# Workshop: Reading a Binding Site One Replacement at a Time

The target is 2-phospho-L-lactate transferase from Bacteria; the sequence shown may be one domain of it. The binder is an antibody Fv, with a heavy chain (HC) and a light chain (LC). Every structure and every binding outcome here is computed by a structure prediction model, not measured, so whether any of these designs really binds is unknown.

Target: MLGMRLVGLENARASEAVLTALDEADGVIFCPSNPFVSIGPILALPGVRERVAQTPTIAISPIIGGRALKGPAAKMMAEQGLEVSALGVAQHYAGLVDGFVLDEADVRLEEAVRALGMASLVTDSVMHNAADRKRLATEILSFMKTQWA

Starting design: VH: DVQLQESGPSLVKPSQTLSLTCSVTGDSIRRHAWSWIRKFPGNRLEYMGYVQNERTINYNPSLKSRISITRDTSKNQYYLDLNSVTTEDTATYYCANLGRDYWGQGTLVTVSA VL: DIVLTQSPATLSVTPGNSVSLSCRASQSVLTALHWYQQKSHESPRLLIKAASQRLSGIPSRFSGSGSGTDFTLSINSVETEDFGMYFCQQALETPYTFGGGTKLEIK

Folding the sequences together gives this model.
Amino acid sequence: MLGMRLVGLENARASEAVLTALDEADGVIFCPSNPFVSIGPILALPGVRERVAQTPTIAISPIIGGRALKGPAAKMMAEQGLEVSALGVAQHYAGLVDGFVLDEADVRLEEAVRALGMASLVTDSVMHNAADRKRLATEILSFMKTQWA
Amino acid sequence: DVQLQESGPSLVKPSQTLSLTCSVTGDSIRRHAWSWIRKFPGNRLEYMGYVQNERTINYNPSLKSRISITRDTSKNQYYLDLNSVTTEDTATYYCANLGRDYWGQGTLVTVSA
Amino acid sequence: DIVLTQSPATLSVTPGNSVSLSCRASQSVLTALHWYQQKSHESPRLLIKAASQRLSGIPSRFSGSGSGTDFTLSINSVETEDFGMYFCQQALETPYTFGGGTKLEIK
Repeated sequence: MLGMRLVGLENARASEAVLTALDEADGVIFCPSNPFVSIGPILALPGVRERVAQTPTIAISPIIGGRALKGPAAKMMAEQGLEVSALGVAQHYAGLVDGFVLDEADVRLEEAVRALGMASLVTDSVMHNAADRKRLATEILSFMKTQWA
Repeated sequence: DVQLQESGPSLVKPSQTLSLTCSVTGDSIRRHAWSWIRKFPGNRLEYMGYVQNERTINYNPSLKSRISITRDTSKNQYYLDLNSVTTEDTATYYCANLGRDYWGQGTLVTVSA
Repeated sequence: DIVLTQSPATLSVTPGNSVSLSCRASQSVLTALHWYQQKSHESPRLLIKAASQRLSGIPSRFSGSGSGTDFTLSINSVETEDFGMYFCQQALETPYTFGGGTKLEIK
């Protein structure tokens, strides 16, 4: 199984190459980006959300221990009436996402994520450097292979 | 459209094993965790357990020595085995994916001599 | 196990009137609380997830509120199709548990 990460697009609509890549992918990984200003706009592009829904998809929580690692995600969640936690992010993705990655600080939320209809993975999801990013990516790909291959 | 359907015996004798199959169409059972829920006479619902994969399975502690939940991804089915049943196990059994609101129609299993 | 206590056990109501159903948890479940409807001879149907998020296709007369230990399902202007059993379910930790139910019946 190969994961595909959401990355910034050059314009507001998906290219044929992006749609074809989604059609051919074995899986999709949402990076720990802001669900509202990063992931949301990408999903809103024509054809993208439907293809993600048809492909095994795992999201990494951008909230750890009730705090966003960067940016205004926690404030935006509060403004929308969502619980400001990894659970609140999982609740936001419910119905689209098949798996969810929680940091060890949020292990108490693991079964609540499963109760939303998602597989869950608990690991050290803080990325201080390139080695952390590689370790996390390797763990997620291994989990996806075990769970969905 | 995702559909779940329970199959198995409607009558089981005390001390035997109750074995049920949930057949899933329209989604892969590999994608999520899949549950068994039962409803007793008198409208009491009980979570029995789930299977996410072969290494991640949860059982209600009240059933832990008697219950087994397994799956066969090649058939897109998952299974309930409940050992050493008594008349207290008479219930309607549902297979379900709770977070996605997928439910089978339920199958009544009576445990009787 | 987290015990969910639903009250009242039975609610008799004239169609057109509004009702509220209570679910209280023995310890905090955050917002991990779901509401189900079950009519006779049917499977449960999820109405509200995560305390307040109405599922697609559920009429707007249904709403959920609360967090922590106290939760409410409200039905504004009850219709005859709404009669049946209502269950809350905590989804914070295993074993997931259900309330004893509230029967909504015609007065």

Residues are numbered sequentially along each chain, not by an antibody scheme. The site on the target combines a helical stretch from Glu111 to Leu116, the loop after it, a second helical patch around Leu87 to Tyr93, a glycine-containing loop leading to Asp98, and the C-terminal end around Gln147 and Trp148. Acidic side chains (Glu83, Asp98, Glu111) sit among small residues and exposed backbone. In the starting model, HC covers the Asp98 and Trp148 side, while LC covers Glu83, Gln91 and the start of the Glu111 helix.

Each mutant below is compared with the running best, the strongest design so far by prediction. Try answering each question before reading on.

## 1. HC R31F

Q: HC Arg31, in CDR-H1, forms a salt bridge with the target's Asp98, hydrogen-bonds to the backbone of Ala53, and lies against Trp148, where its own backbone also hydrogen-bonds. Would R31F hurt how this binder sticks to the target?

A: Yes, it's predicted to hurt. Phe31 rests on Pro56 and Trp148, but the Asp98 and Ala53 contacts are gone, and neighboring HC Tyr50 loses its packing on Glu111. The bulk of the new ring may be part of the problem. The running best stays the starting design.

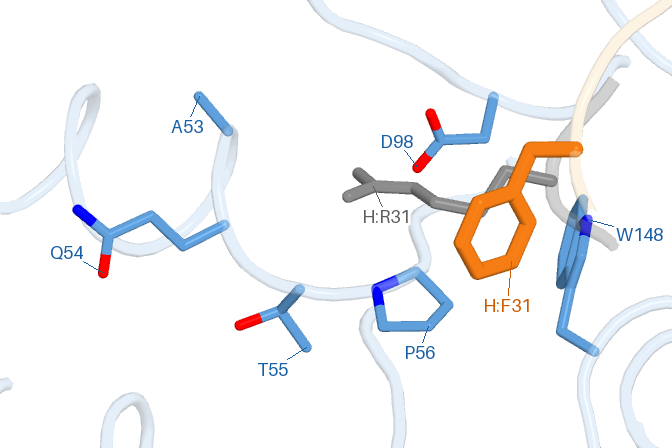
Close-up of HC R31F, with the old side chain gray, the new one orange, and target residues including Asp98, Pro56 and Trp148 blue. Throughout, dashed lines are the polar contacts of just the one model drawn; the description keeps to bonds found in a majority of the models.

## 2. HC Y50F / LC L30N/A32Y

Q: HC Tyr50, in CDR-H2, hydrogen-bonds to and packs against the target's Glu111 and Arg114. In CDR-L1, LC Leu30 grazes Glu83 and Leu87, and LC Ala32 grazes Leu87 and Ala112. Does the triple mutant still hold onto the target as well as before?

A: No, it is predicted to hold on far less well. The model finds no dependable placement for the three new side chains. Y50F removes a polar hydroxyl from a polar spot, but with three replacements at once the blame can't be assigned. The running best is unchanged.

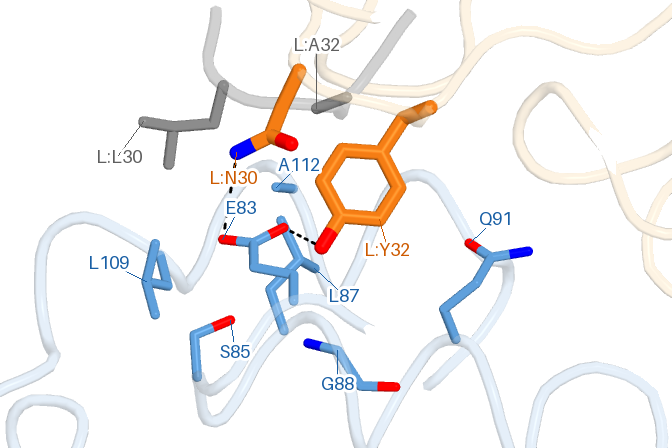
Close-up of LC A32Y and L30N, with target residues including Glu83, Leu87 and Ala112.

## 3. LC K49W/E93N/T94N

Q: LC Lys49, a framework residue, lightly touches the target's Ala94. In CDR-L3, LC Glu93 brushes Glu111 and LC Thr94 packs against it. Does this mutant outperform the running best at binding?

A: No, it is expected to underperform by a wide margin. None of the new side chains settles into a trustworthy position, so there are no new contacts to interpret, and the three effects can't be separated. The running best remains the starting design.

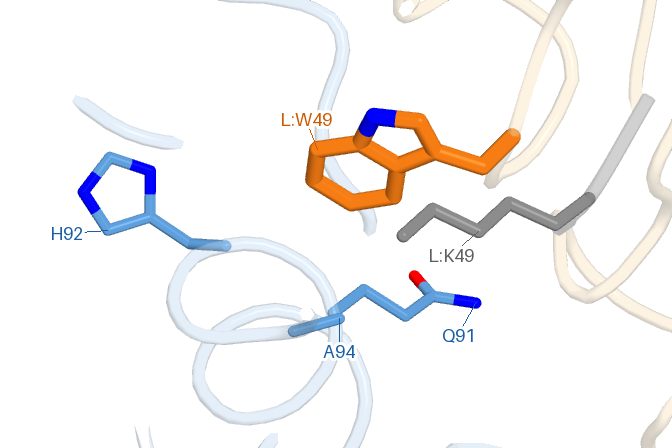
Close-up of LC K49W, with the target's Gln91, His92 and Ala94.

## 4. HC L98I

Q: HC Leu98, in CDR-H3, makes only slight contact with the target's Ala115. Would L98I hurt how this binder sticks to the target?

A: No, likely no real effect, according to the model. Ile98 keeps the same slight contact with Ala115. Leucine and isoleucine are similar in size and equally nonpolar, which probably explains the tie. The mutant isn't carried forward.

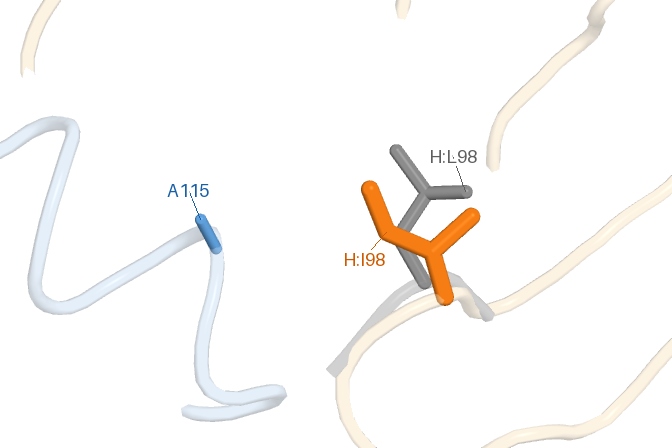
Close-up of HC L98I, with the target's Ala115.

## 5. LC T31Q/A32S/L92D

Q: LC Thr31, in CDR-L1, hydrogen-bonds to the target's Glu83 and Gln91. LC Ala32 skims Leu87 and Ala112, and LC Leu92, in CDR-L3, shares a backbone-to-backbone hydrogen bond with Ala112. Does the mutant still hold onto the target as well as before?

A: No, the prediction is that it holds on far less well. The modelled positions of all three new residues are unreliable. L92D brings a negative charge toward a helix that carries Glu111, which may count against it, but no replacement is isolated here. The running best stands.

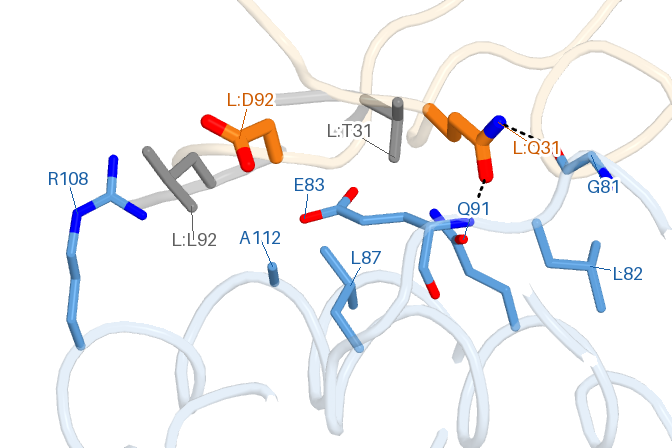
Close-up of LC T31Q and L92D, with target residues including Glu83, Gln91 and Ala112.

## 6. HC A33Q/L98I / LC A91K

Q: HC Ala33, in CDR-H1, has no steady contact with the target. HC Leu98 grazes Ala115, and LC Ala91, in CDR-L3, grazes Glu111, Ala112 and Ala115. Does this mutant outperform the running best at binding?

A: Yes, it is predicted to outperform. Gln33 hydrogen-bonds to the backbone of Arg114 and Met118, Lys91 does the same at Ala115, and Ile98 packs on Gly117. HC Arg100 also gains backbone contacts at Ala53 and Gly95, while HC Tyr50 gives up Glu111. Longer polar side chains probably reach backbone that alanine cannot. L98I alone makes no real difference in trial 4, but the shares of the other two remain unknown. This mutant becomes the running best.

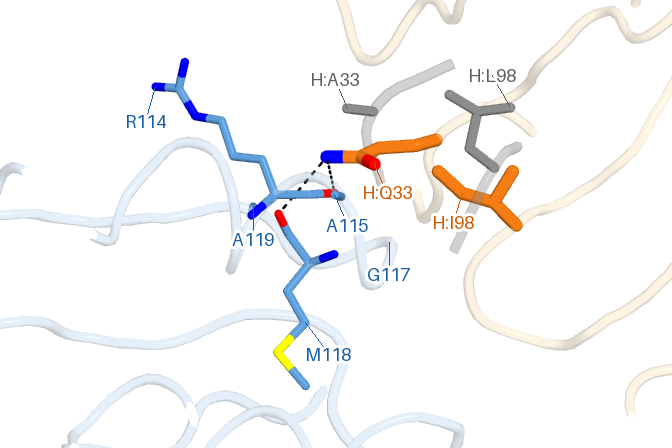
Close-up of HC A33Q and L98I, with target residues including Arg114, Gly117 and Met118.

## 7. HC R31V

Q: In the new running best, HC Arg31 pairs with the target's Asp98, hydrogen-bonds to the backbone of Ala53, Gln54 and Thr55, and packs along that loop to Pro56. Its own backbone hydrogen-bonds to Trp148. Would R31V hurt how this binder sticks to the target?

A: No, it should help, actually, by the model's estimate. Val31 gives up all those polar contacts and packs on Pro56, Asp98 and Trp148; HC Ile98 loses its packing on Gly117. A compact nonpolar side chain may simply suit the space beside Pro56 and Trp148 better than a long charged one or a bulky ring. R31V is carried forward.

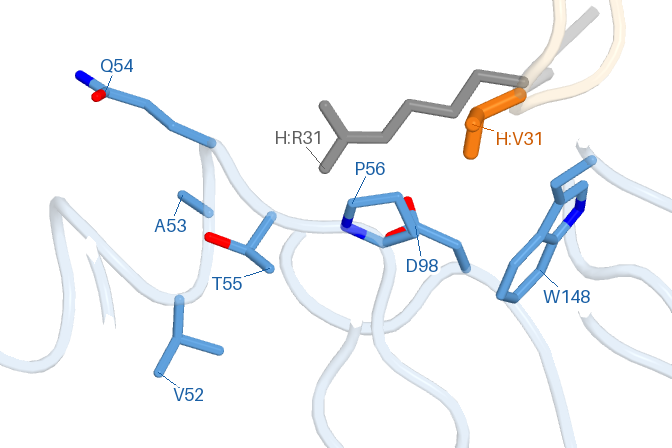
Close-up of HC R31V, with target residues including Pro56, Asp98 and Trp148.

## 8. LC Y96Q

Q: LC Tyr96, in CDR-L3, packs on the target's Ala115. Does the Y96Q mutant still hold onto the target as well as before?

A: Yes, and even better, the model predicts. Gln96 still packs on Ala115. Around it, LC Lys91 now packs on Leu116 and LC Thr94 hydrogen-bonds to Glu111. The smaller side chain may leave its neighbors more room to engage the helix. Y96Q joins the running best.

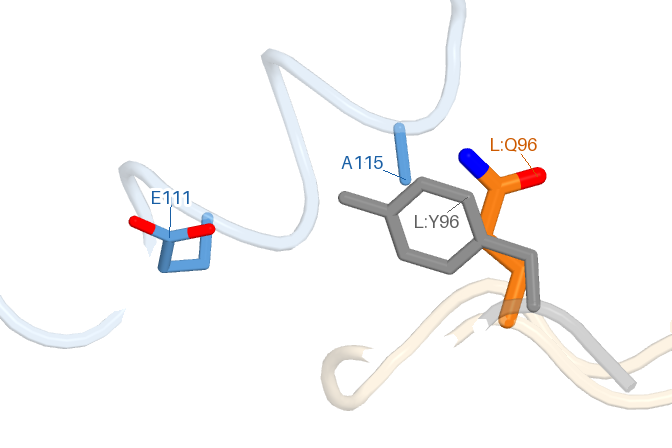
Close-up of LC Y96Q, with the target's Glu111 and Ala115.

## 9. HC H32F

Q: HC His32, in CDR-H1, hydrogen-bonds to the target's Asp98. Does the H32F mutant outperform the running best at binding?

A: No, it is predicted to underperform badly. Phe32 packs on Asp98 but can't hydrogen-bond to it, which leaves a nonpolar ring against an acid; that is the likely reason. HC Arg30 also loses its packing on Ala149, and HC Asn53 its hydrogen bond to the backbone of Gln147. The running best keeps His32.

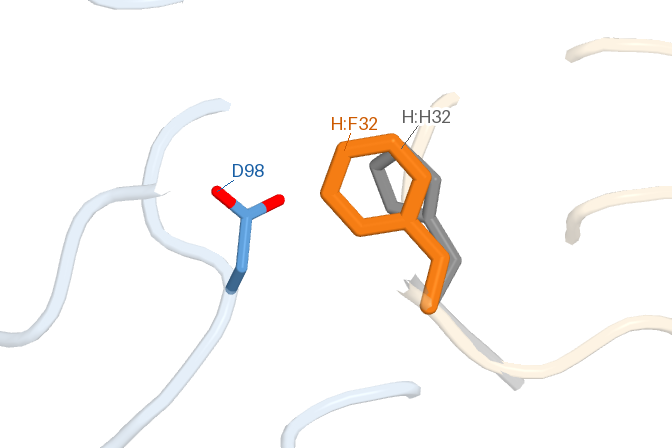
Close-up of HC H32F, with the target's Asp98.

## 10. HC V31E

Q: HC Val31, the replacement from trial 7, packs on the target's Pro56, Asp98 and Trp148. Would V31E hurt how this binder sticks to the target?

A: Yes, it's predicted to hurt, and severely. The model can't place Glu31 reliably. A negative charge brought close to Asp98 probably meets repulsion, and glutamate also lacks valine's nonpolar character. Val31 stays in the running best.

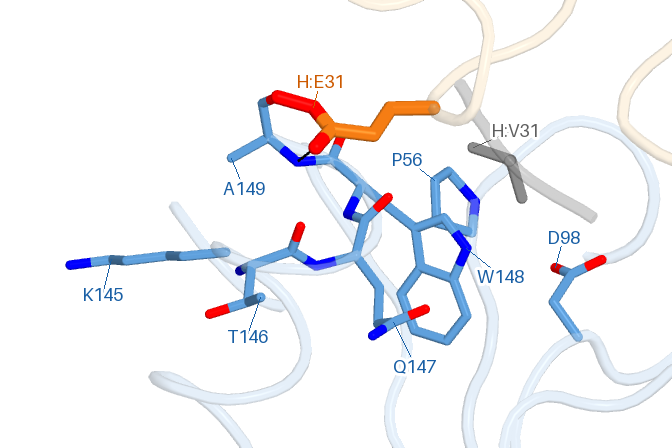
Close-up of HC V31E, with target residues including Pro56, Asp98 and Trp148.

## 11. HC I98F/R100K / LC T31S

Q: HC Arg100, in CDR-H3, forms a salt bridge with the target's Asp98 and hydrogen-bonds to the backbone of Ala53, Gly95 and Leu96. HC Ile98 skims Ala115 and Leu116, and LC Thr31 hydrogen-bonds to Gln91. Does this mutant still hold onto the target as well as before?

A: No, it is expected to hold on far less well. The new side chains have no well-defined positions. R100K keeps the positive charge and T31S keeps the hydroxyl, so the chemistry alone doesn't single out a culprit. The running best is unchanged.

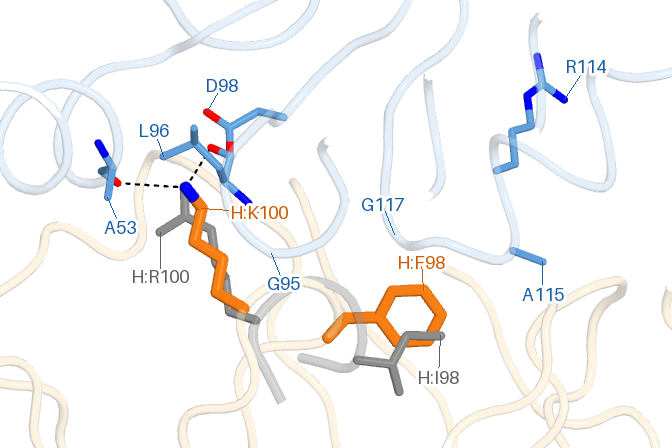
Close-up of HC R100K and I98F, with target residues including Ala53, Gly95 and Asp98.

## 12. HC R30F

Q: HC Arg30, in CDR-H1, hydrogen-bonds to the backbone of the target's Ala149 and packs against that residue. Does the R30F mutant outperform the running best at binding?

A: No, the model has it underperforming by a large margin. Phe30 gets no dependable placement. Its side chain can't form hydrogen bonds, so losing the link to Ala149 is a plausible cause. Arg30 is retained.

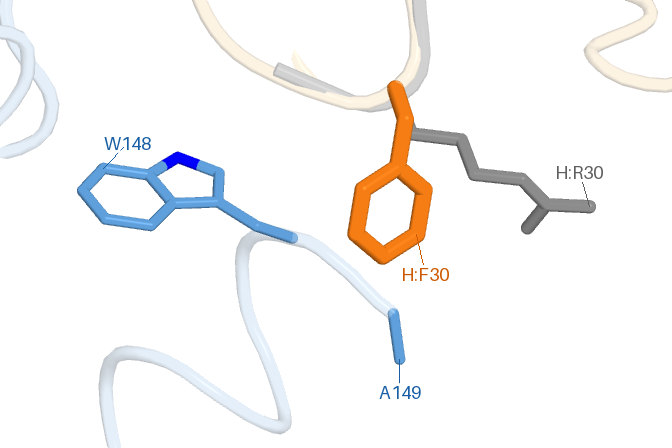
Close-up of HC R30F, the mutant laid onto the earlier design's pose, with the target's Trp148 and Ala149.

## 13. HC G99D / LC T31V/H34Y

Q: HC Gly99, in CDR-H3, shares a backbone-to-backbone hydrogen bond with the target's Gly95. LC Thr31 hydrogen-bonds to Gln91, and LC His34, also in CDR-L1, lightly touches Gln91 and Leu116. Would these replacements hurt how this binder sticks to the target?

A: Yes, they're predicted to hurt a great deal. No new side chain is placed with any certainty. T31V removes a hydroxyl that bonds to Gln91, which may contribute, but the trio can't be untangled. The running best stands.

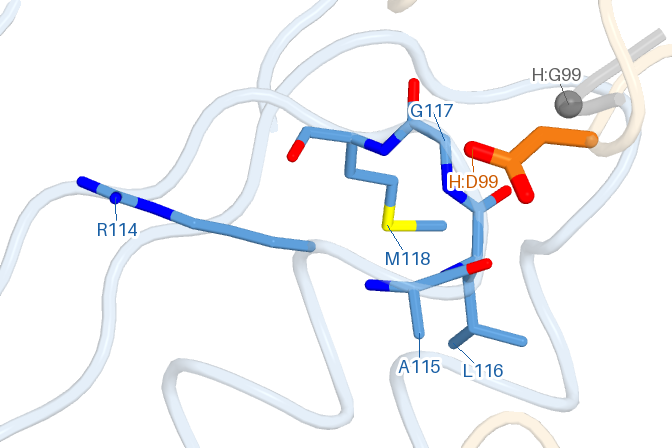
Close-up of HC G99D, the mutant laid onto the earlier design's pose, with target residues including Ala115, Gly117 and Met118.

## 14. HC R30S

Q: HC Arg30 is tested again, with its hydrogen bond to the backbone of the target's Ala149 and its packing there. Does the R30S mutant still hold onto the target as well as before?

A: No, it holds on less well in the prediction. Ser30 only skims Gln147 and Trp148, and LC Thr94 loses its hydrogen bond to Glu111. Serine is polar but probably too short to replace arginine's reach. Arg30 stays.

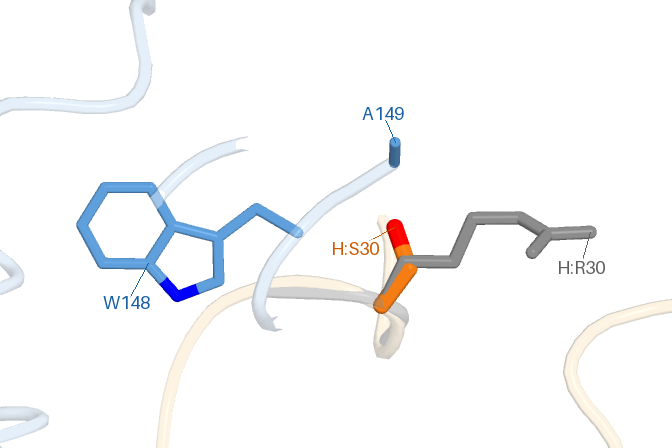
Close-up of HC R30S, with the target's Trp148 and Ala149.

## 15. HC Q52F

Q: HC Gln52, in CDR-H2, hydrogen-bonds to the target's Gln147 and packs on Ala119. Does the Q52F mutant outperform the running best at binding?

A: No, it is predicted to underperform by far. Phe52 packs on both Ala119 and Gln147, and the backbone of HC Val31 gains a hydrogen bond to Trp148. Against that, the Gln147 hydrogen bond disappears, along with contacts from HC Arg30, HC Asn53 and LC Lys91. Phenylalanine can't meet the polar needs of Gln147, a likely part of the loss. Gln52 stays.

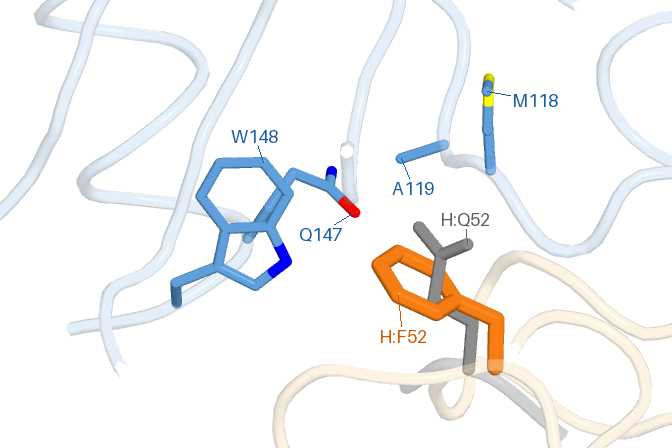
Close-up of HC Q52F, with target residues including Ala119 and Gln147.

## 16. LC K49V

Q: LC Lys49 now hydrogen-bonds to the backbone of the target's Gln91, His92 and Ala94. Would K49V hurt how this binder sticks to the target?

A: Yes, it's predicted to hurt. Val49 packs on Gln91 and Ala94 but can't hydrogen-bond through its side chain, so the exposed backbone there probably goes unsatisfied. Lys49 is kept.

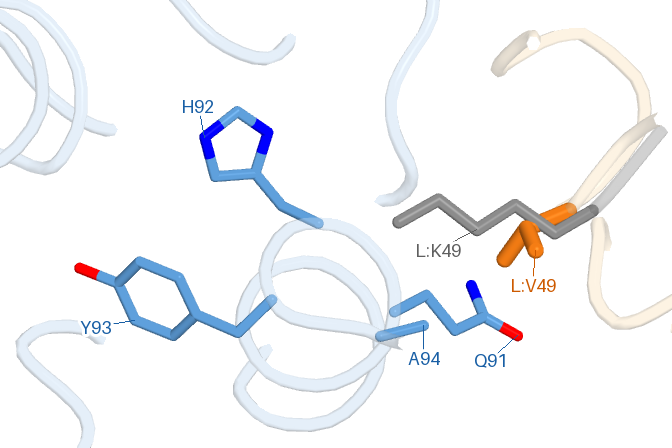
Close-up of LC K49V, with target residues including Gln91, His92 and Ala94.

## 17. LC T31I

Q: LC Thr31 hydrogen-bonds to the target's Gln91. Does the T31I mutant still hold onto the target as well as before?

A: No, the model expects it to hold on far less well. Ile31 packs on Glu83 instead, and LC Leu30 loses its own packing there. Swapping a hydroxyl for a purely nonpolar side chain between Gln91 and an acid is the likely fault. Thr31 stays.

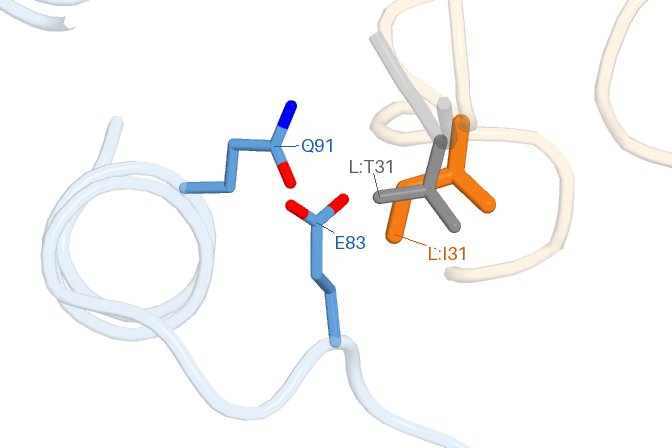
Close-up of LC T31I, with the target's Glu83 and Gln91.

## The overall best

The best design is the mutant from trial 8. It carries R31V, A33Q and L98I in HC and A91K and Y96Q in LC, and it is predicted to bind far better than the starting design.

Final design: VH: DVQLQESGPSLVKPSQTLSLTCSVTGDSIRVHQWSWIRKFPGNRLEYMGYVQNERTINYNPSLKSRISITRDTSKNQYYLDLNSVTTEDTATYYCANIGRDYWGQGTLVTVSA VL: DIVLTQSPATLSVTPGNSVSLSCRASQSVLTALHWYQQKSHESPRLLIKAASQRLSGIPSRFSGSGSGTDFTLSINSVETEDFGMYFCQQKLETPQTFGGGTKLEIK

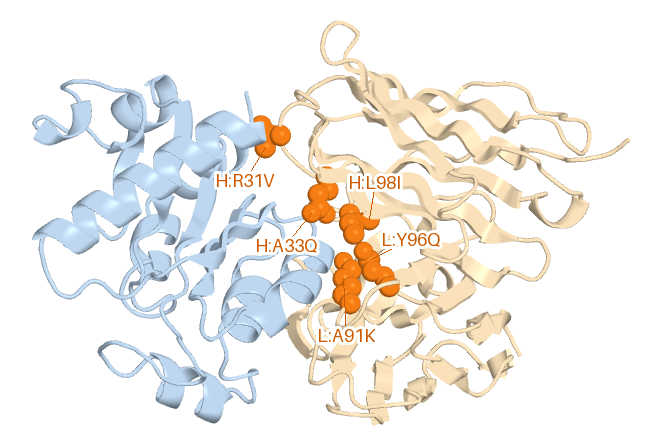
The whole final complex, with the target pale blue, the binder pale orange, and the side chains that differ from the start shown as orange spheres.

## What this target wants from a binder

The predictions favor a binder that answers the target's exposed backbone and acidic side chains with polar groups, and saves nonpolar packing for a few spots.

In HC, position 30 favors arginine, which reaches Ala149; serine and phenylalanine both fall short. Position 31 favors compact, nonpolar valine over arginine, phenylalanine or glutamate. Position 32 favors histidine, a partner for Asp98, and position 52 favors glutamine, a partner for Gln147. Arg100 looks valuable for its contacts with Asp98 and nearby backbone, though it is never tested alone. Gln33 arrives in a favorable set, so its own share is unproven. At position 98, leucine and isoleucine are interchangeable in the one direct test.

In LC, position 31 favors threonine: isoleucine fails alone, and glutamine, serine and valine appear only in mutants that fare far worse. Position 49 favors lysine, which reaches the backbone from Gln91 to Ala94. Position 96 favors glutamine over tyrosine. Lys91 comes with the same favorable set as Gln33, and its contacts with Ala115 and Leu116 make it a reasonable choice.

The main things to avoid are a negative charge near Asp98 and nonpolar side chains where a hydrogen bond to Asp98, Gln147 or Gln91 is at stake. New packing doesn't reliably repay a lost polar contact, though R31V shows that it sometimes can. The sets of three that fare badly are weaker evidence, since they don't show which replacement does the harm.